The target is a rhodanese-like protein from a cyanobacterium.

Target sequence: MNFNSINVQELAQILAEENQAIQLIDVREEMEAQIASIPQFKLLPLSKYEQWANKIKEEFNPELETIVICHHGIRSANMCQWLVAQGFKNVKNVVGGIDAYSIYVDNTINRY

Starting nanobody, numbered sequentially: EVQLVESGGGLVQAGGSLRLSCVASGITISNRVMAWYRQPPGNERDWVATIDDDGTFYADSVKGRFTVSRDNAKNTLYLQMNSLEPEDTATYYCWDFQEQIWGQGTLVTVSS

Backbone model:
Amino acid sequence: MNFNSINVQELAQILAEENQAIQLIDVREEMEAQIASIPQFKLLPLSKYEQWANKIKEEFNPELETIVICHHGIRSANMCQWLVAQGFKNVKNVVGGIDAYSIYVDNTINRY
Amino acid sequence: EVQLVESGGGLVQAGGSLRLSCVASGITISNRVMAWYRQPPGNERDWVATIDDDGTFYADSVKGRFTVSRDNAKNTLYLQMNSLEPEDTATYYCWDFQEQIWGQGTLVTVSS
């Protein structure tokens, strides 16, 4: 099973719909989130894997759409692959990450 | 099967340098999220640095002194450690996110 990709314009549309059934995960480190963040995303830093990984299917529903973001889209693509291996059925990676989101959607978000 | 083997640790004077290596087998390290962690004696494992294809990320305590890199042809992850301090004394571990595996560790002791 594979994951799909969305661009930041598609992400912006999804965020505007405010659909509570869509699960939004940010895998950046806490210090990165202090510089720039999209509030609707729940932060699961990859460096804290041992703290959250065993609970992933308790915290999130594998049947629901799950969108993953990071800084530039590489860490989140790896997370997407891991989520598919955990049985998540509808997983999407944000191409270009929060950096692309800052450039093309919301320039009030700091770049770093 | 899939193995990560660290080497390059040892005893070094404060202010000195070491380069750690992590040789992978059973996987190809390109395009993967990989990291270095360290475990100081009697303490929990701490994140040190992460590498993916679009960047490197560092804990504040090592920023500017440590550099993570990889050589895809040798299937090897590196950690260059400069300006070492006694507080850097720890067993250093290589980690691969996708397979969720750790190496056996290599001990670094920094004497004052």
């Amino acid at each position: 099973m594979n994951f799909n990709s969305i661009n930041v314009q598609e992400l912006a549309q999804i965020l505007a719909e405010e659909n509570q059934a869509i699960q939004l995960i940010d895998v950046r480190e806490e210090m990165e989130a202090q510089i720039a963040s999209i509030p609707q995303f729940k932060l699961l830093p990859l460096s804290k894997y041992e703290q959250w990984a065993n609970k992933i299917k308790e915290e999130f529903n594998p049947e629901l759409e799950t969108i993953v973001i990071c800084h530039h889209g590489i860490r989140s693509a790896n997370m997407c692959q891991w989520l598919v291996a955990q049985g998540f059925k509808n997983v999407k990676n944000v191409v270009g990450g929060i950096d692309a989101y800052s450039i093309y959607v919301d320039n009030t978000i700091n770049r770093y | 099967e899939v193995q990560l083997v660290e080497s390059g640790g040892g005893l070094v004077q404060a202010g000195g340098s070491l380069r750690l290596s992590c040789v992978a087998s059973g996987i190809t390290i390109s395009n993967r999220v990989m990291a270095w962690y360290r475990q100081p004696p009697g303490n929990e494992r701490d994140w040190v640095a992460t590498i993916d294809d679009d960047g490197t990320f560092y804990a504040d305590s090592v920023k500017g002194r440590f550099t993570v890199s990889r050589d895809n042809a040798k299937n090897t992850l590196y950690l260059q450690m400069n300006s070492l301090e006694p507080e850097d004394t720890a067993t250093y571990y290589c980690w691969d996110f996708q397979e969720q595996i750790w190496g056996q560790g290599t001990l670094v002791t920094v004497s004052s």

All structures and outcomes here are a model's predictions, and none has been measured.

## Candidate 1: F97G

The starting binder, our first baseline, has no reliable placement on the target. What does F97G, stripping a ring from its CDR3 loop, do?

Result: Predicted binding is reduced. Placement stays uncertain, so contacts cannot explain why.

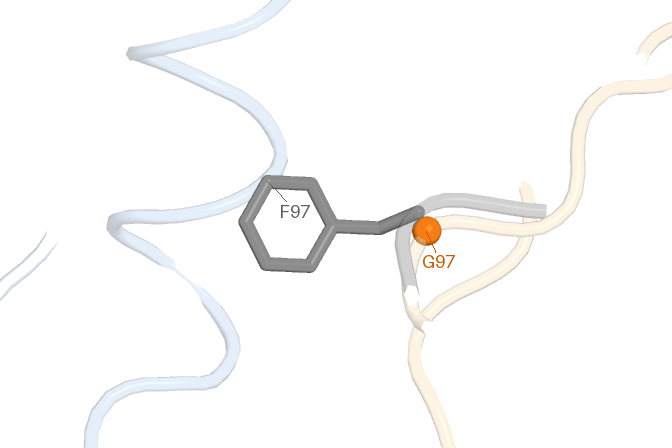
F97G, with no target residue near enough to draw; close-ups show old side chains gray, new ones orange and target residues blue. The close-ups each come from a single predicted structure, whose polar contacts are dashed; the text follows the consensus of the predictions, so the two can differ.

## Candidate 2: D54L+Q100A

Still without contacts to consult, what should we expect when D54L+Q100A makes one position each in CDR2 and CDR3 nonpolar?

Result: The pair comes out behind in the prediction. The binder remains unsettled, and neither replacement can be singled out.

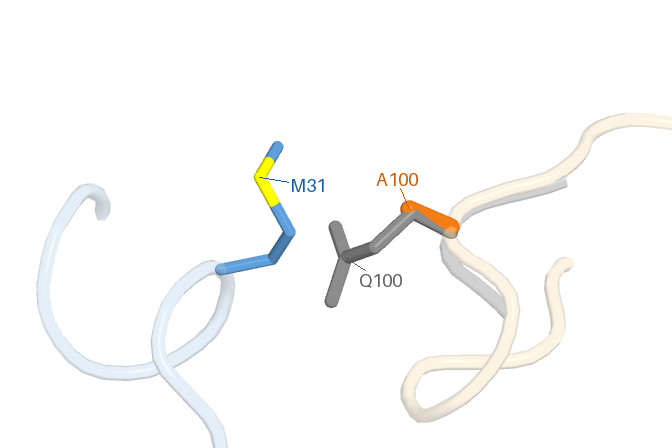
Q100A with target Met31.

## Candidate 3: E99S

E99S trades a CDR3 glutamate, its contacts unknown, for small, neutral serine. Does that matter?

Result: Predicted binding is improved, and this becomes the baseline. The binder now takes a defined position, although its Ser99 makes no consistent target contact. Perhaps glutamate's charge or length was interfering.

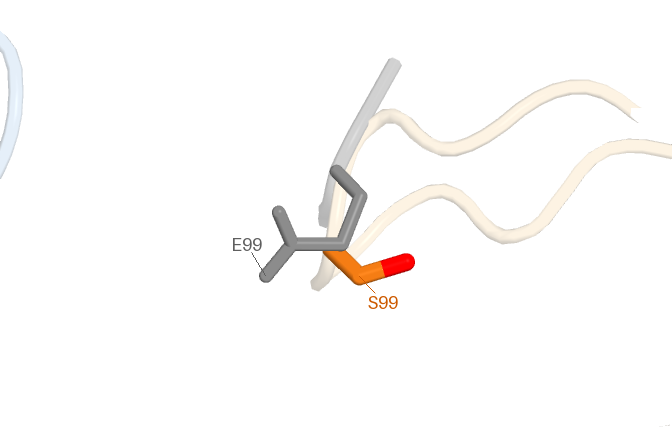
E99S, with no target residue close enough to show.

## Candidate 4: F97T

Binder Phe97 now nestles among target Leu46, Tyr49, Asn78, Met79 and Trp82. How does F97T fare?

Result: The modelled interaction gets much weaker, with no dependable placement. Small, polar threonine probably cannot fill this largely hydrophobic patch.

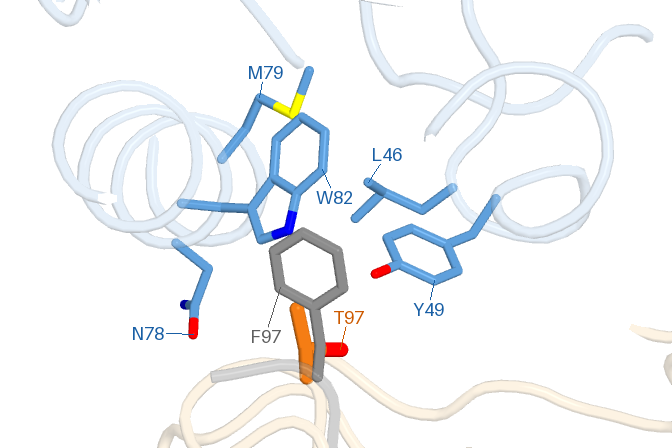
F97T overlaid on target Leu46, Tyr49, Asn78, Met79 and Trp82.

## Candidate 5: D52L+F97L

Binder Asp52 forms a salt bridge with target Arg75, while binder Phe97 occupies the hydrophobic patch. What about leucine at both, D52L+F97L?

Result: This candidate is far less likely to bind, by the model, and its position is uncertain. Losing the charge, the ring or both could be responsible.

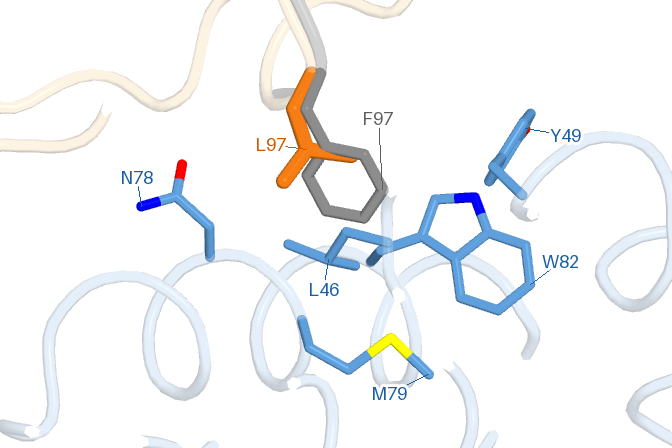
F97L overlaid on target Leu46, Tyr49, Asn78, Met79 and Trp82.

## Candidate 6: D54N

In CDR2, Asp54 rests against target His72 and hydrogen-bonds to it. What if D54N keeps the shape but removes the charge?

Result: The replacement is predicted to be damaging, and placement becomes unclear. Asparagine can still hydrogen-bond, which suggests that the charge matters.

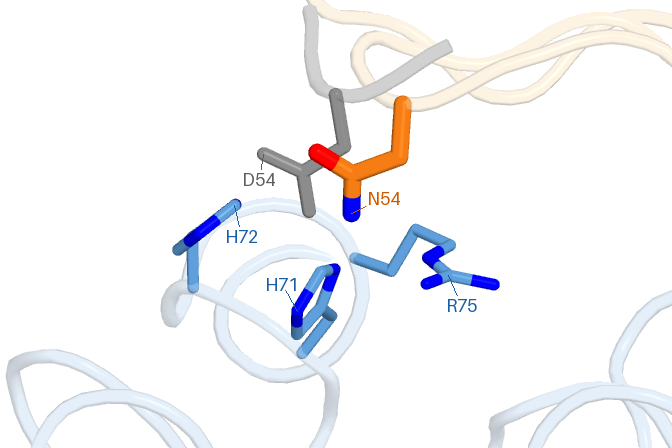
D54N with target His71, His72 and Arg75.

## Candidate 7: F57L+W95Y

Phe57 in CDR2 touches target Glu29, Glu32 and Arg75, and Trp95 in CDR3 leans on target Tyr49. Where does F57L+W95Y lead?

Result: Predicted binding is reduced, with no settled position. Both side chains shrink and may cover less surface, but their effects cannot be separated.

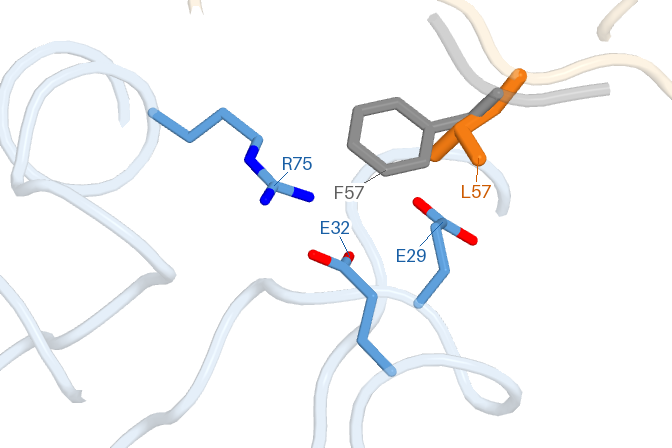
F57L with target Glu29, Glu32 and Arg75.

## Candidate 8: D54E

Return to binder Asp54, beside target His72. What if D54E keeps the charge and adds one carbon?

Result: The modelled interaction gets much stronger, and D54E joins the baseline. Glu54 hydrogen-bonds to target His71 and forms a salt bridge with target Arg75, packing against both. The longer reach probably outweighs repulsion from nearby target Glu32.

Elsewhere, binder Asn31 meets target Ile74, the binder's Val33 backbone hydrogen-bonds to target Asn78, and framework Tyr37 hydrogen-bonds to target Glu50. Some packing is lost, including binder Phe57 against target Glu32.

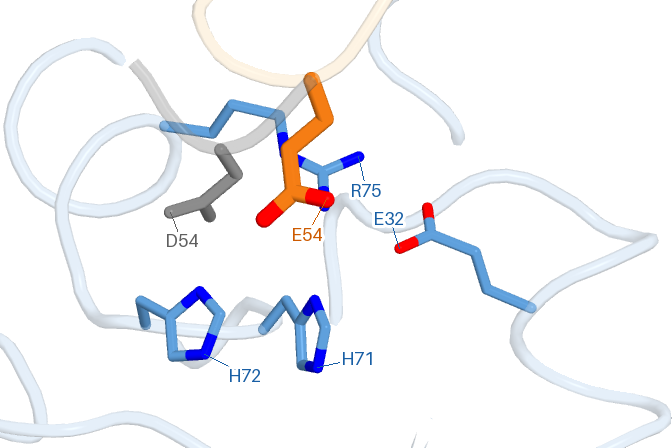
D54E with target Glu32, His71, His72 and Arg75.

## Candidate 9: D53R

Next door, binder Asp53 touches target Ile74 and pairs with target Arg75's charge. What follows from D53R?

Result: It comes out far behind in the prediction and cannot be reliably placed. A salt bridge has probably given way to repulsion between arginines.

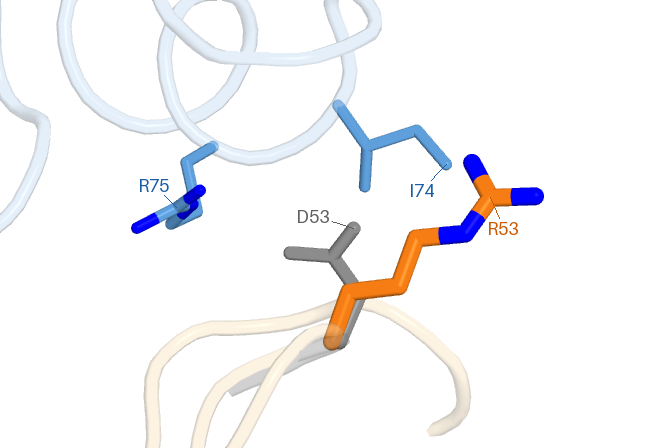
D53R overlaid on target Ile74 and Arg75.

## Candidate 10: F97T

In this baseline, binder Phe97 touches target Trp52 as well as its earlier partners. How does F97T do here?

Result: Predicted binding is sharply reduced, and the defined placement disappears. Binder Glu54 apparently cannot compensate for the missing ring.

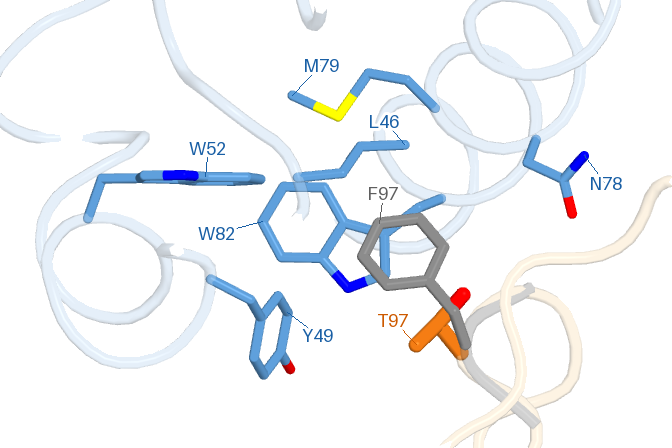
F97T overlaid on the target patch, including Tyr49, Trp52 and Trp82.

## Candidate 11: Q98A

Gln98 in CDR3 lies against target Gln81. What happens when Q98A trims it to a methyl group?

Result: The binder is far more likely to bind, by the model, so Q98A is carried forward. Ala98 touches target Asn78 as well as Gln81, though binder Asn31 leaves target Ile74. A compact side chain may let the loop sit more snugly against this helix.

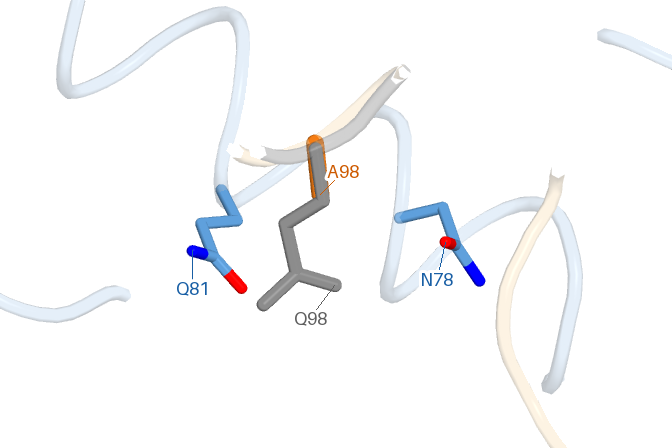
Q98A with target Asn78 and Gln81.

## Candidate 12: A98N

With binder Ala98 against the amides of target Asn78 and Gln81, what comes of adding another through A98N?

Result: The modelled interaction gets much weaker. Yet Asn98 hydrogen-bonds to the target's Gln81 and Asn78 backbone. Among other shifts, binder Tyr37 loses its bond to target Glu50. The new bonds may not repay the cost of accommodating a larger, polar group.

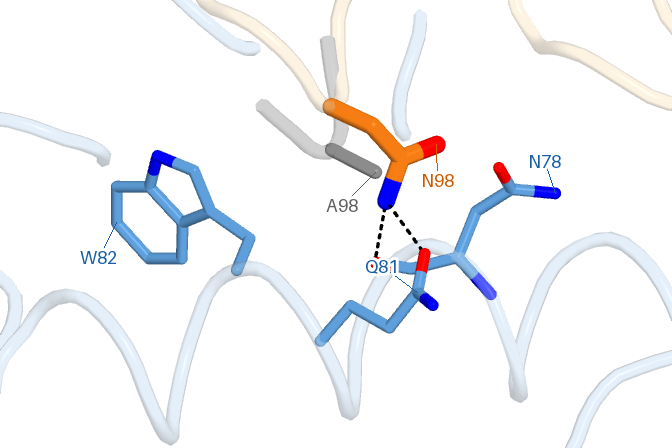
A98N with target Asn78, Gln81 and Trp82.

## Candidate 13: F57H+Q100L

Binder Phe57 now touches target Glu29 and Ser47; binder Gln100 hydrogen-bonds to target Tyr49 and rests on target Trp82. How does F57H+Q100L compare?

Result: The pair is predicted to be advantageous and enters the baseline. His57 keeps both partners, while Leu100 keeps Trp82 but gives up the hydrogen bond. Binder Asn31 regains target Ile74. Histidine may suit its polar neighbors, and leucine the aromatic surface, but neither is tested alone.

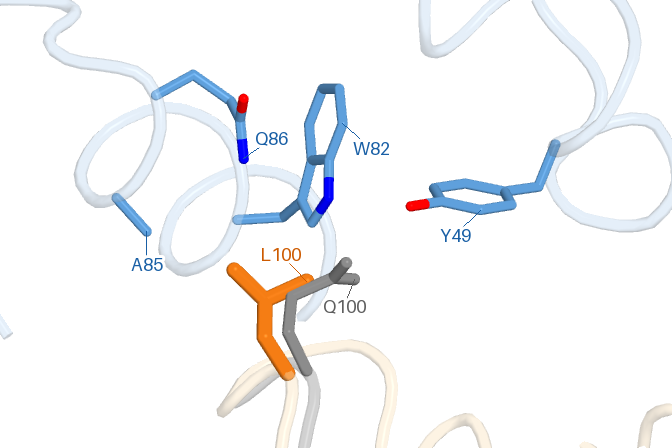
Q100L with target Tyr49, Trp82, Ala85 and Gln86.

## Candidate 14: F97V

Binder Phe97 still sits in the patch around target Tyr49 and Trp82. What does a branched hydrophobic residue do there, in F97V?

Result: Predicted binding is greatly reduced, leaving no trustworthy placement. Hydrophobicity alone seems insufficient without the ring's size and flat face.

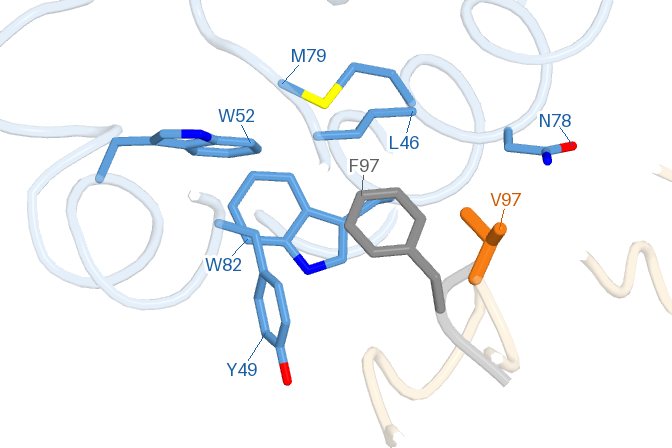
F97V overlaid on the target patch, including Tyr49, Met79 and Trp82.

## Candidate 15: R32A+E54D

Arg32 in CDR1 only grazes target Asn78 and Gln81, while binder Glu54 engages target His71 and Arg75. What if R32A+E54D shortens both?

Result: The pair falls far behind in the prediction. Ala32 still brushes Asn78, and Asp54 keeps the Arg75 salt bridge but loses His71. That loss may matter, though either replacement could contribute.

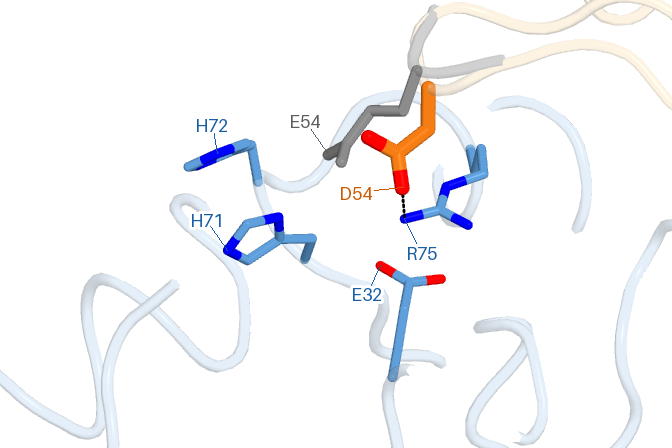
E54D with target Glu32, His71, His72 and Arg75.

## Candidate 16: R32Y

Now take binder Arg32 alone, lightly touching target Asn78 and Gln81. What does R32Y bring?

Result: It is predicted to be very damaging, and the binder's position becomes doubtful. Arginine's faint contacts do not explain so large an effect.

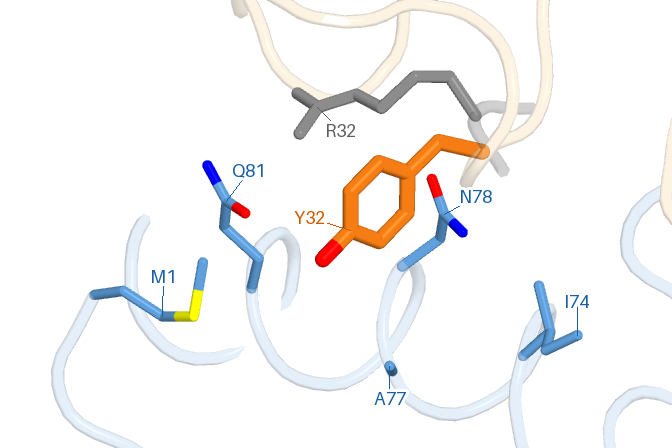
R32Y overlaid on target Met1, Ile74, Ala77, Asn78 and Gln81.

## Candidate 17: F97K

F97K puts a long, positively charged side chain where binder Phe97 meets the hydrophobic patch. Which way does the prediction move?

Result: The modelled interaction gets far weaker, with no clear placement. Lysine lacks the ring, and burying its charge is probably costly.

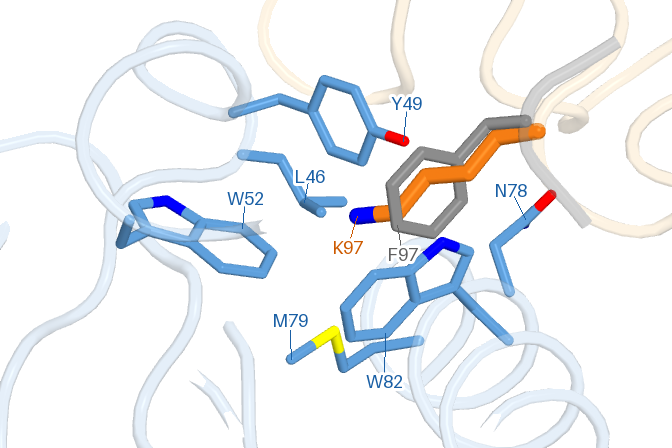
F97K overlaid on the target patch, including Leu46, Met79 and Trp82.

## Candidate 18: E54D+H57Y

Binder Glu54 holds target His71 and Arg75, and binder His57 touches target Glu29 and Ser47. What about E54D+H57Y?

Result: This candidate is much less likely to bind, by the model. The binder shifts: Asp54 meets target His72 and Ile74, while Tyr57 touches target Glu32 and hydrogen-bonds to target Arg75. New framework contacts appear, but CDR1's backbone bonds to target Asn78 vanish. That exchange may be costly, though neither replacement is isolated.

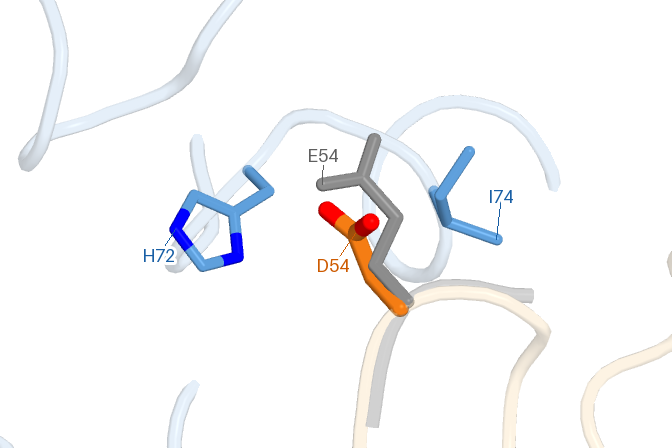
E54D in the shifted pose, with target His72 and Ile74.

## What the target wants

The best design is candidate 13, carrying D54E+F57H+Q98A+E99S+Q100L, with a confidently modelled interface and predicted binding greatly improved over the start.

Final sequence: EVQLVESGGGLVQAGGSLRLSCVASGITISNRVMAWYRQPPGNERDWVATIDDEGTHYADSVKGRFTVSRDNAKNTLYLQMNSLEPEDTATYYCWDFASLIWGQGTLVTVSS

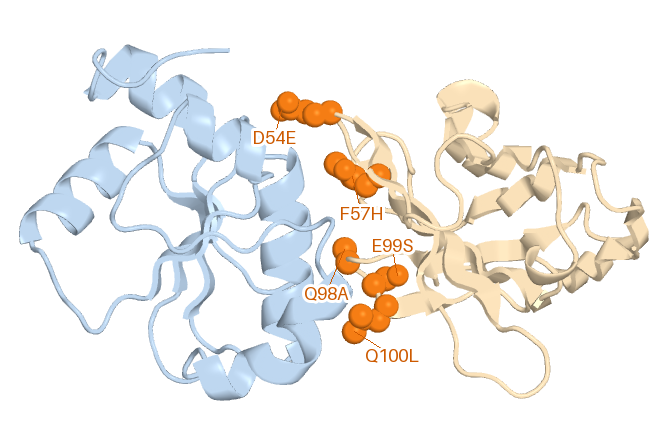
The final complex, target pale blue and binder pale orange, with side chains that differ from the start as orange spheres.

The predictions favor a binder with aromatic Phe97 in the patch formed by target Leu46, Tyr49, Trp52, Asn78, Met79 and Trp82. Around it, they favor small Ala98 and Ser99, with hydrophobic Trp95 on target Tyr49. In CDR2 they favor acids facing target Arg75: Asp53, and Glu54, which also reaches target His71. Binder His57 and Leu100 are supported only as a pair. Hydrogen bonds from the CDR1 backbone to target Asn78, and from binder Tyr37 to target Glu50, round out the interface.

The predictions argue against removing the binder's ring at 97, putting an amide at 98, reversing the charge at 53, or neutralizing or shortening the acid at 54. They also favor keeping binder Arg32, however slight its contacts look.